Design review of a minibinder against ferrous iron transport protein A

The target, ferrous iron transport protein A from Fervidicoccus: MKKLSEVAEGELVNVIEINGGDGLKQKLFRLGIMPGTEIKVIRNSIGPIIAEVRGVQIAIGRGMASKIIVIEKESFKKGMGDSKDYLSR

The starting design, a 71-residue minibinder: DPKFEGVEIEEFRHDPNPPKYVLRIRHGGRTYIFRADSKENFLEVLRFSKEKKPGLAELLQYVIEEVEKLQ

Co-folded model of the target and the binder:
Amino acid sequence: MKKLSEVAEGELVNVIEINGGDGLKQKLFRLGIMPGTEIKVIRNSIGPIIAEVRGVQIAIGRGMASKIIVIEKESFKKGMGDSKDYLSR
Amino acid sequence: DPKFEGVEIEEFRHDPNPPKYVLRIRHGGRTYIFRADSKENFLEVLRFSKEKKPGLAELLQYVIEEVEKLQ
């Protein structure tokens, strides 16, 4: 298990838990993120993490991402290149 | 409400308190949804998507400019 902020680009993860109070949980719920949620990590370099949740593109601040505990399921982009190649498909 | 051929804004929300930024657009029978927890994060996802999705670039640039005007 690891923090969402530590997940490499091209990885698919499941949310295990949110390590924060009710205010954080509600904010993440409004972004579509709760335990059991599947997240595709599209960009994780500088600035916010860009992810896709059920077809929705979301920018997640790194502070909040460090509070989201996930387990990696699989890589959806083999041979990890820069994020530009992923989106051009 | 500007008009872009074949692209429609279905929802554009920019509430600062609590922060909630949403853009939903329809293009070519497909729906694209963008969300963020802050103005700056919203600009980041819009700019990233503008670069990656040329067919949406003109509309996304318009939305970026509208978001940049917000306090």
């Amino acid at each position: 298990m690891k923090k969402l902020s530590e997940v490499a680009e091209g990885e698919l993860v499941n949310v295990i838990e949110i390590n924060g109070g009710d205010g954080l949980k509600q904010k993440l719920f409004r972004l579509g993120i709760m335990p059991g949620t599947e997240i595709k990590v599209i960009r994780n370099s500088i600035g916010p993490i860009i992810a896709e949740v059920r077809g929705v593109q979301i920018a997640i601040g790194r502070g909040m991402a460090s509070k989201i505990i996930v387990i990696e399921k699989e890589s959806f982009k083999k041979g990890m290149g820069d994020s530009k190649d992923y989106l051009s498909r | 409400d500007p008009k872009f051929e074949g692209v429609e804004i279905e929802e554009f929300r920019h509430d600062p308190n609590p922060p909630k930024y949403v853009l939903r657009i329809r293009h070519g029978g497909r729906t694209y949804i963008f969300r963020a927890d802050s103005k700056e994060n919203f600009l980041e996802v819009l700019r990233f998507s503008k670069e990656k999705k040329p067919g949406l670039a003109e509309l996304l640039q318009y939305v970026i400019e509208e978001v940049e005007k917000l306090q």

The site centers on a target strand running from Val56 to Ile60. The binder's third strand pairs with it, with Ile33 and Arg35 making backbone hydrogen bonds to target Gln57 and Ala59. The binder's first helix lies alongside, over target Ile42, Arg43, Pro48 and Ile50, and reaches target Leu87. On the other flank, the binder meets a target helix bearing Lys27 and Arg30. Every structure and every effect on binding described here is computed, not measured. All substitutions are in the binder, and each trial starts from, and is judged against, the best design so far.

Trial 1 combines p.Ile33Leu, p.Arg35Tyr and p.Asn41Met. Ile33 and Arg35 rest on target Val56 and make the strand pairing, Arg35 also bonds to the backbone of target Arg30, and Asn41 touches target Pro48 and Ala59. With these installed, the design is predicted to be a far inferior binder, and the set is dropped. No reliable bound structure emerges. The pairing may be disturbed, but no single substitution can be blamed.

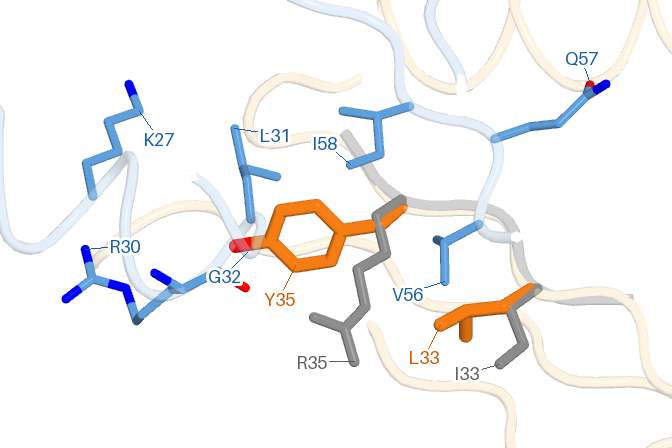
p.Arg35Tyr and p.Ile33Leu laid onto the earlier pose near target Arg30, Val56 and Gln57, with old side chains gray, new ones orange and target residues blue. In every panel, a dashed line is a polar contact in that particular model; a bond that most other predictions lack is treated as absent in the text.

Trial 2 makes p.Val45Leu in the helix, where valine lies against target Gln57 and Ala59. With this substitution, the binder is expected to grip the target far better, and it becomes the best design so far. Leucine keeps those contacts and adds target Ile58, while binder Arg35 loses its bond to the backbone of target Arg30. The longer side chain probably fits more snugly against the target strand, and leucine also suits a helix better than valine does.

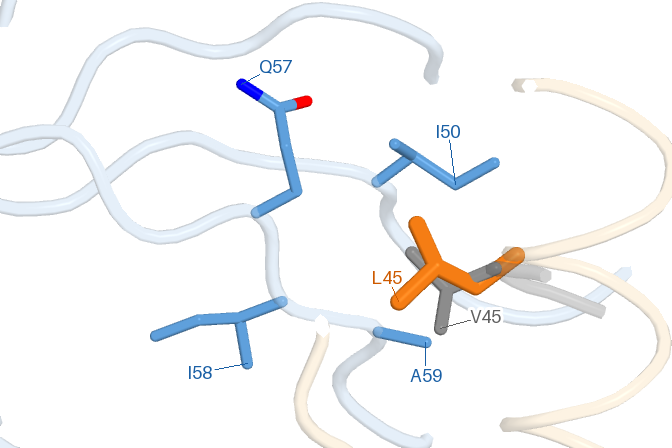
p.Val45Leu beside target Ile50, Gln57, Ile58 and Ala59.

Trial 3 brings together p.Ile33Thr, p.Asn41Leu and p.Leu45Phe. Ile33 sits on target Val56, Asn41 on Pro48, and Leu45 on Gln57 through Ala59. Versus the best design so far, this variant is probably a much weaker binder, so it is set aside. Its position on the target is uncertain. A phenyl ring could crowd the space that leucine fills, though either accompanying substitution might be responsible.

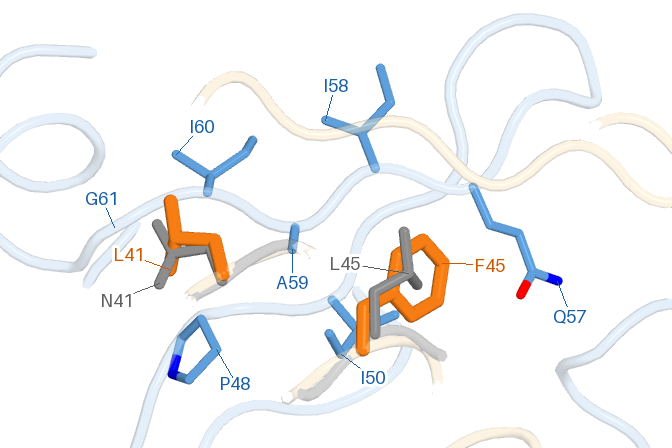
p.Leu45Phe and p.Asn41Leu near target Pro48, Ile50 and Gln57 through Gly61.

Trial 4 tests p.Ala36Pro in the third strand, where alanine only grazes target Ala59. Edited this way, the design is predicted to bind far less strongly, and alanine stays. No dependable complex is obtained. Proline lacks a backbone amide hydrogen and restricts the chain, so it may distort the strand right beside the pairing residue Arg35.

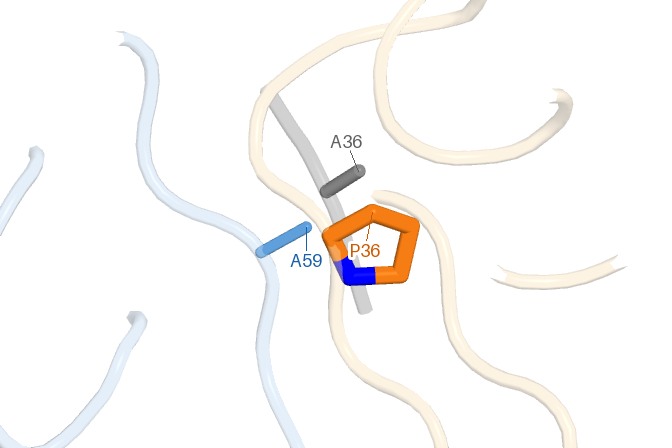
p.Ala36Pro beside target Ala59.

Trial 5 changes the helix with p.Asn41Ser, p.Glu44His and p.Phe48Tyr. Asn41 and Glu44 touch target Pro48, Glu44 forms a salt bridge with target Arg43, and Phe48 covers target Ile42, Arg43 and Ile50. As a result, much predicted affinity is lost, and none of the three is kept. Ser41 only brushes the target. His44 gives up the salt bridge but bonds to the Pro48 backbone and touches Ile50, while Tyr48 retains the contacts of phenylalanine. Looser packing at 41 or a hydroxyl in nonpolar surroundings at 48 could be costly, but the effects cannot be separated.

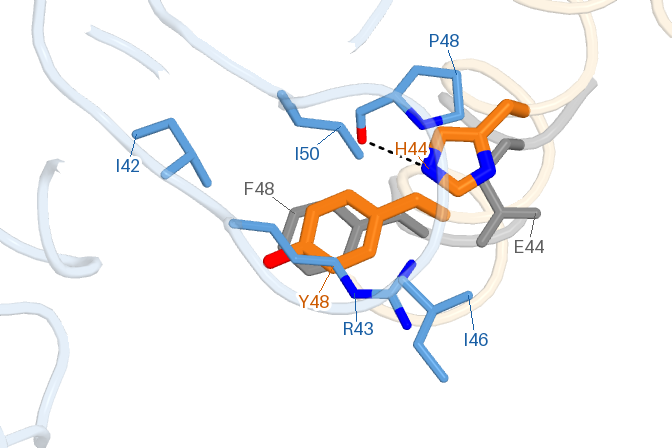
p.Phe48Tyr and p.Glu44His near target Ile42, Arg43, Pro48 and Ile50.

Trial 6 makes p.Ala36Trp, again replacing the alanine that skims target Ala59. The computed effect on target engagement is a large reduction, and the substitution is discarded. The variant has no convincing bound arrangement. Tryptophan may be too bulky here, and together with the proline result this suggests that the strand needs a small residue with an ordinary backbone.

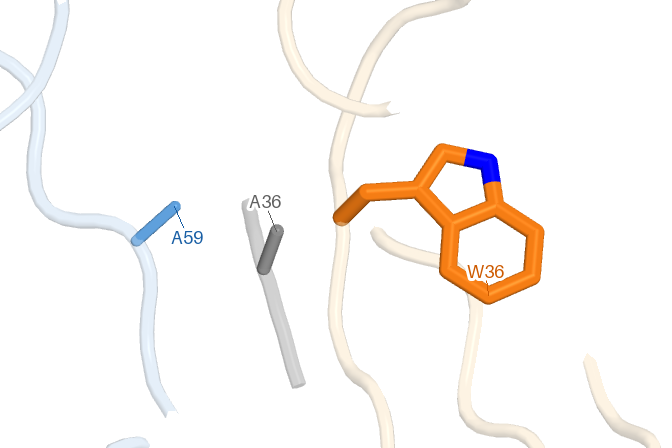
p.Ala36Trp laid onto the earlier pose beside target Ala59.

Trial 7 introduces p.Glu44Gln, replacing the glutamate that pairs with target Arg43 and leans on Pro48. With glutamine installed, the design is expected to be an equivalent binder, and glutamate is retained. Gln44 keeps Pro48 but loses the salt bridge, while binder Asp37 picks up target Leu31. The charge pair therefore seems dispensable, as those exposed to water often are.

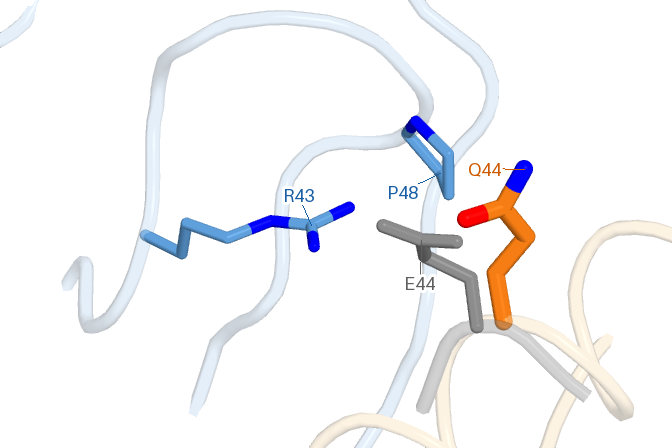
p.Glu44Gln near target Arg43 and Pro48.

Trial 8 applies p.Leu45Gln to the leucine lying on target Gln57, Ile58 and Ala59. The binder is predicted to grip the target far worse, so leucine remains. No trustworthy placement is found. Glutamine has similar reach, but burying its polar amide against this largely nonpolar surface is likely to be expensive.

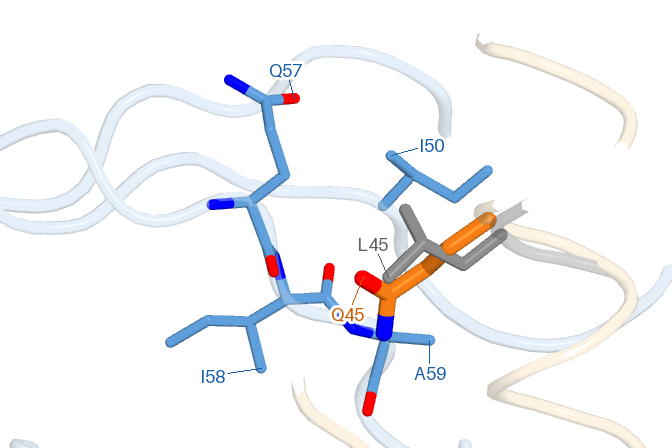
p.Leu45Gln laid onto the earlier pose near target Ile50 and Gln57 through Ala59.

Trial 9 makes p.Phe48Ile, removing the ring that spans target Ile42, Arg43 and Ile50. Against the best design so far, the variant is probably much the weaker binder and is not adopted. Ile48 holds Arg43 and Ile50 but no longer reaches Ile42, and binder Leu45 now touches Ile50. A smaller side chain apparently cannot cover the patch as the broad ring does.

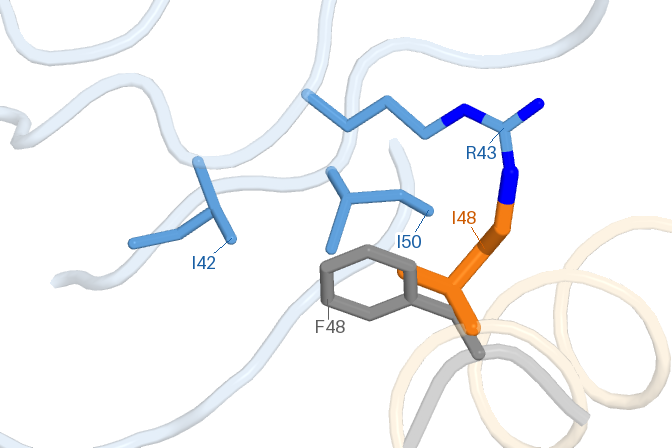
p.Phe48Ile near target Ile42, Arg43 and Ile50.

Trial 10 tests p.Asn41Ala, where asparagine rests against target Pro48. With this edit, the design is expected to bind much less strongly, and asparagine stays. Alanine still touches Pro48, and binder Arg35 regains its bond to the backbone of target Arg30, so the contacts do not explain the loss. The size or polarity of asparagine may help seat this part of the helix.

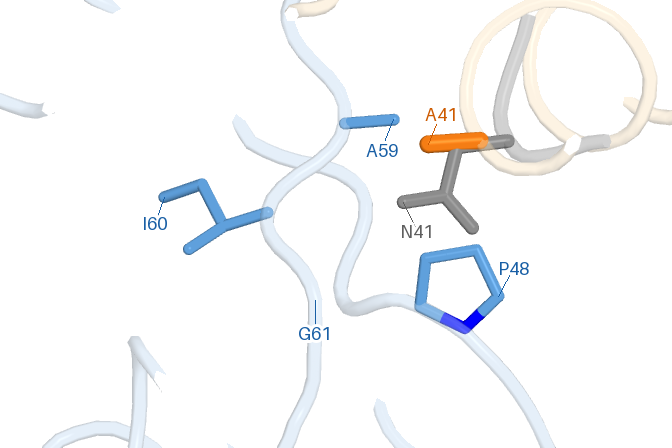
p.Asn41Ala near target Pro48, Ala59, Ile60 and Gly61.

Trial 11 puts p.Glu44Pro in place of the glutamate contacting target Arg43 and Pro48. Predicted affinity is neither gained nor lost to any clear extent, and the substitution is not carried forward. Proline keeps Pro48 and loses the salt bridge. Binder Leu45 gains target Ile50, and binder Phe48 and Lys52 gain target Leu87. These contacts may offset any strain from proline in a helix, and again the charge appears unnecessary.

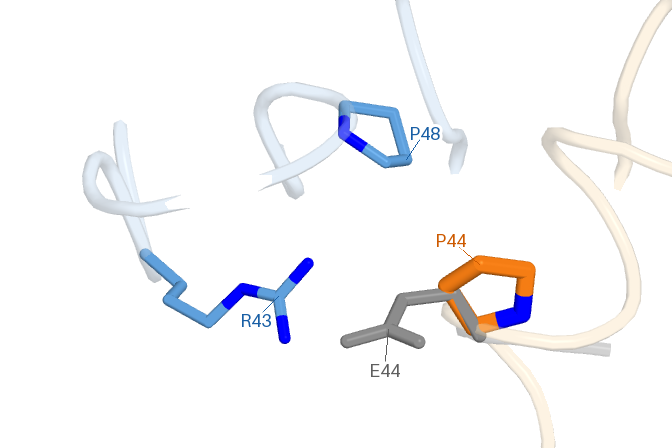
p.Glu44Pro near target Arg43 and Pro48.

Trial 12 reverses a charge with p.Lys53Glu, at a loop position with no stable target contact. Modelled target engagement is comparable to that of the best design so far, which stands. Glu53 also stays clear of the target, although binder Lys20 gains target Arg30 and binder Asp37 gains target Leu31. Charge alone seems to matter little here.

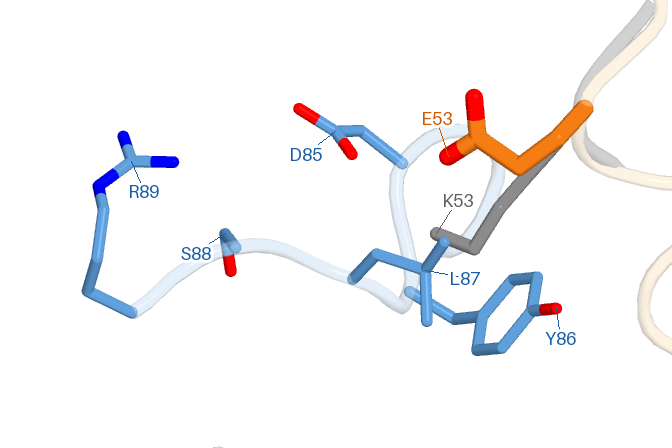
p.Lys53Glu near target Asp85 through Arg89.

Trial 13 makes p.Phe48Leu at the ring over target Ile42, Arg43 and Ile50. With leucine installed, the design is predicted to be an inferior binder, though by less than with isoleucine, and phenylalanine stays. Leu48 loses Ile42 and gains target Leu87, binder Lys53 bonds to the Leu87 backbone, and binder Leu45 touches Ile50. The Leu87 contacts may soften the loss, but both aliphatic replacements miss Ile42, which suggests that reaching it matters.

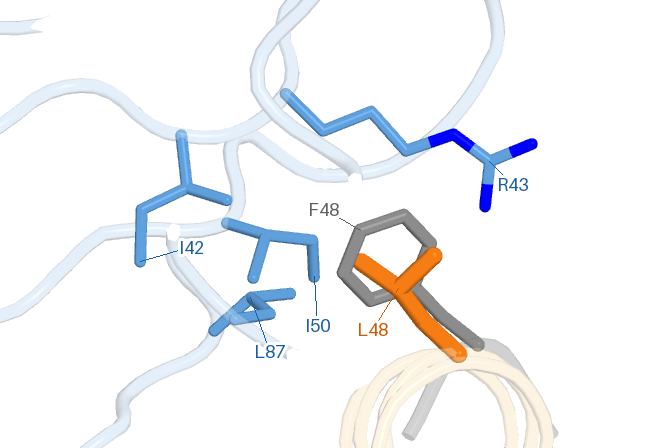
p.Phe48Leu near target Ile42, Arg43, Ile50 and Leu87.

Trial 14 tries p.Glu44Leu at the residue that bridges to target Arg43 and touches Pro48. This binder is expected to grip the target far worse and is set aside. Leucine keeps Pro48 and loses the salt bridge, while binder Lys53 touches target Leu87. Glutamine and proline lose the same bridge without penalty, so the contacts do not account for this result. A bulky, branched nonpolar group may simply fit poorly here.

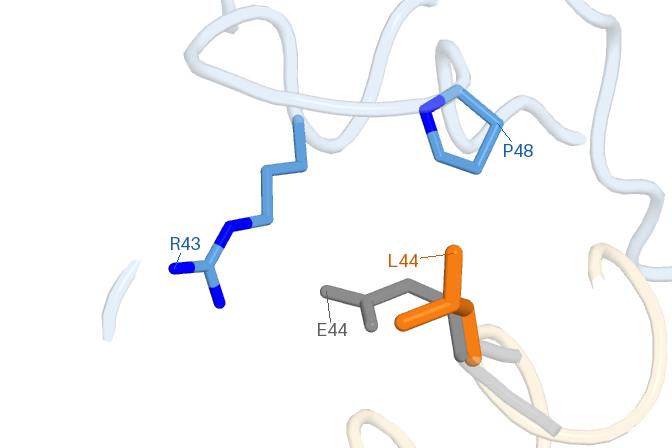
p.Glu44Leu near target Arg43 and Pro48.

Trial 15 swaps isomers with p.Leu45Ile, where leucine meets target Gln57, Ile58 and Ala59. Compared with the best design so far, the variant is probably a far weaker binder, and leucine is kept. Isoleucine preserves those contacts and adds target Ile50, and binder Phe48 and Lys52 gain target Leu87, so lost contacts are not the explanation. Like the original valine, isoleucine branches at the beta carbon, which may suit neither the helix nor the shape of this space.

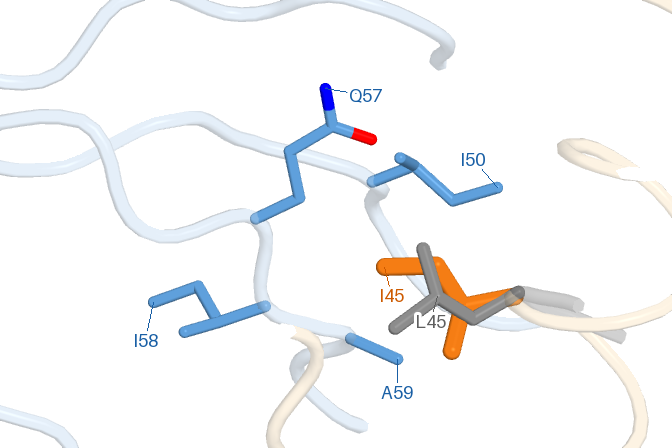
p.Leu45Ile near target Ile50, Gln57, Ile58 and Ala59.

Trial 16 combines p.Phe34Gly, p.Leu45Met and p.Phe48Glu. Phe34 lies on target Gln57, Leu45 on Gln57 through Ala59, and Phe48 on Ile42, Arg43 and Ile50. So edited, the design is predicted to bind far less strongly, and the set is dropped. No credible complex results. Glycine may loosen the pairing strand and glutamate brings charge to a mostly nonpolar patch, so methionine at 45 cannot be judged from this trial.

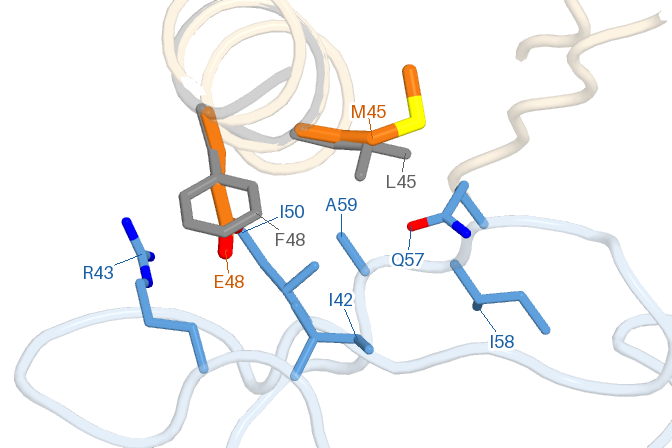
p.Leu45Met and p.Phe48Glu laid onto the earlier pose near target Ile42, Arg43, Ile50 and Gln57 through Ala59.

Trial 17 introduces p.His27Arg in the second strand, p.Ser49Glu in the helix and p.Lys53Arg in the loop beyond it. None of the old residues touches the target consistently. As a result of the three, predicted affinity is gained, and the variant becomes the best design so far. Glu49 lies against target Gln57 and hydrogen-bonds to target Tyr86, while binder Arg53 and Lys52 both settle on Tyr86. Binder Arg27 stays out of contact. Extending the interface to Tyr86 is a plausible cause, though no substitution can take the credit alone.

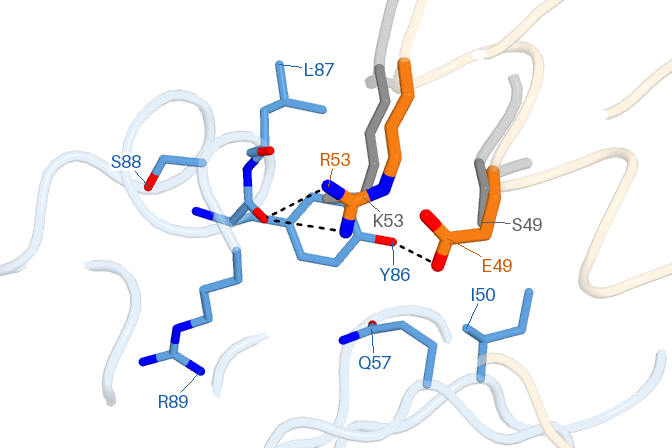
p.Lys53Arg and p.Ser49Glu near target Ile50, Gln57 and Tyr86 through Arg89.

Trial 18 makes p.Lys20Leu in the second strand, where lysine only glances off target Arg30. Computed target engagement improves, and this is now the best design so far. Leu20 packs against target Arg30, binder Asp15 forms a salt bridge with that arginine, and binder Pro18 meets target Lys27. Binder Arg35 lets go of target Leu31, and binder Arg53 of Tyr86. Leucine probably removes repulsion between positive charges while giving the arginine's carbon chain a nonpolar surface to rest on.

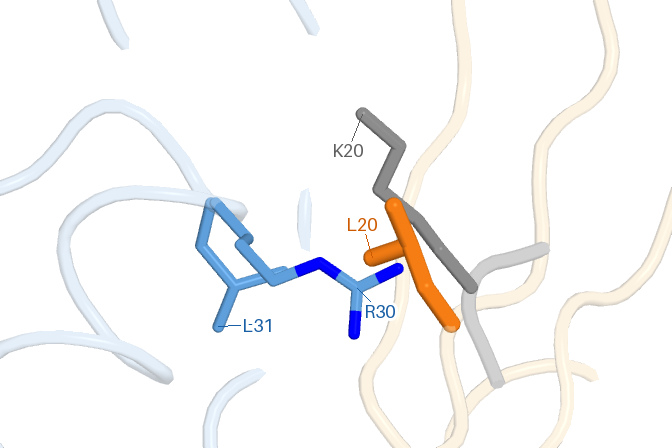
p.Lys20Leu beside target Arg30 and Leu31.

Trial 19 tests p.Gly28Arg, at a loop glycine with no lasting target contact. With arginine installed, the design is expected to be an equivalent binder, and glycine stays. Arg28 does not engage the target either, presumably because this loop lies too far from the site.

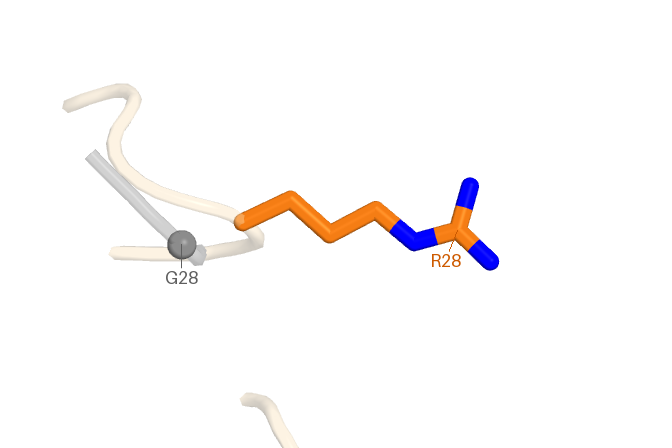
p.Gly28Arg, with no target residue close enough to be drawn.

The overall best design comes from trial 18 and carries p.Lys20Leu, p.His27Arg, p.Val45Leu, p.Ser49Glu and p.Lys53Arg. It is predicted to bind far better than the starting design, with a confidently modelled interface.

Its sequence: DPKFEGVEIEEFRHDPNPPLYVLRIRRGGRTYIFRADSKENFLELLRFEKEKRPGLAELLQYVIEEVEKLQ

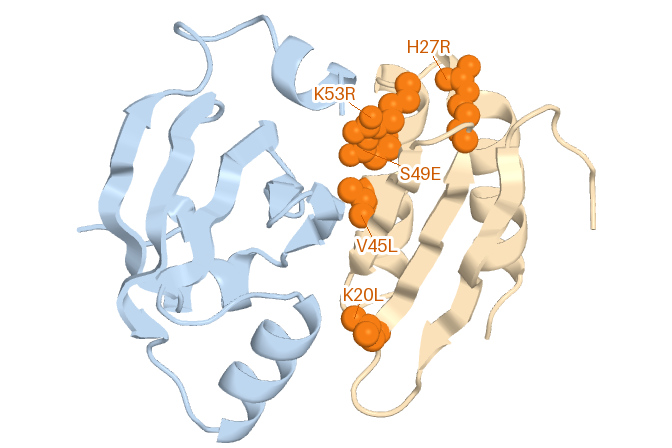
The whole final complex, with the target pale blue, the binder pale orange and side chains that differ from the start as orange spheres.

The predictions favor a binder that pairs a strand with target Gln57 and Ala59 and lays a closely fitted helix beside it. Binder Ile33, Phe34 and Arg35 carry the strand contacts, although none is tested alone. In the helix, the preferred residues are leucine at 45 against target Gln57 and Ile58, phenylalanine at 48 over target Ile42, Arg43 and Ile50, and asparagine rather than alanine at 41 beside target Pro48. Position 44 accepts glutamate, glutamine or proline, so its salt bridge appears optional.

At the edges, the predictions favor leucine rather than lysine at binder position 20, with acidic Asp15 nearby to meet target Arg30. Glu49 and Arg53 are supported only as part of a group with Arg27; in the final complex, Glu49 rests on target Gln57 and binder Lys52 on target Tyr86 and Leu87. The changes the predictions argue against are proline or tryptophan at 36, leucine at 44, beta-branched or polar side chains at 45, and smaller aliphatic replacements for the ring at 48.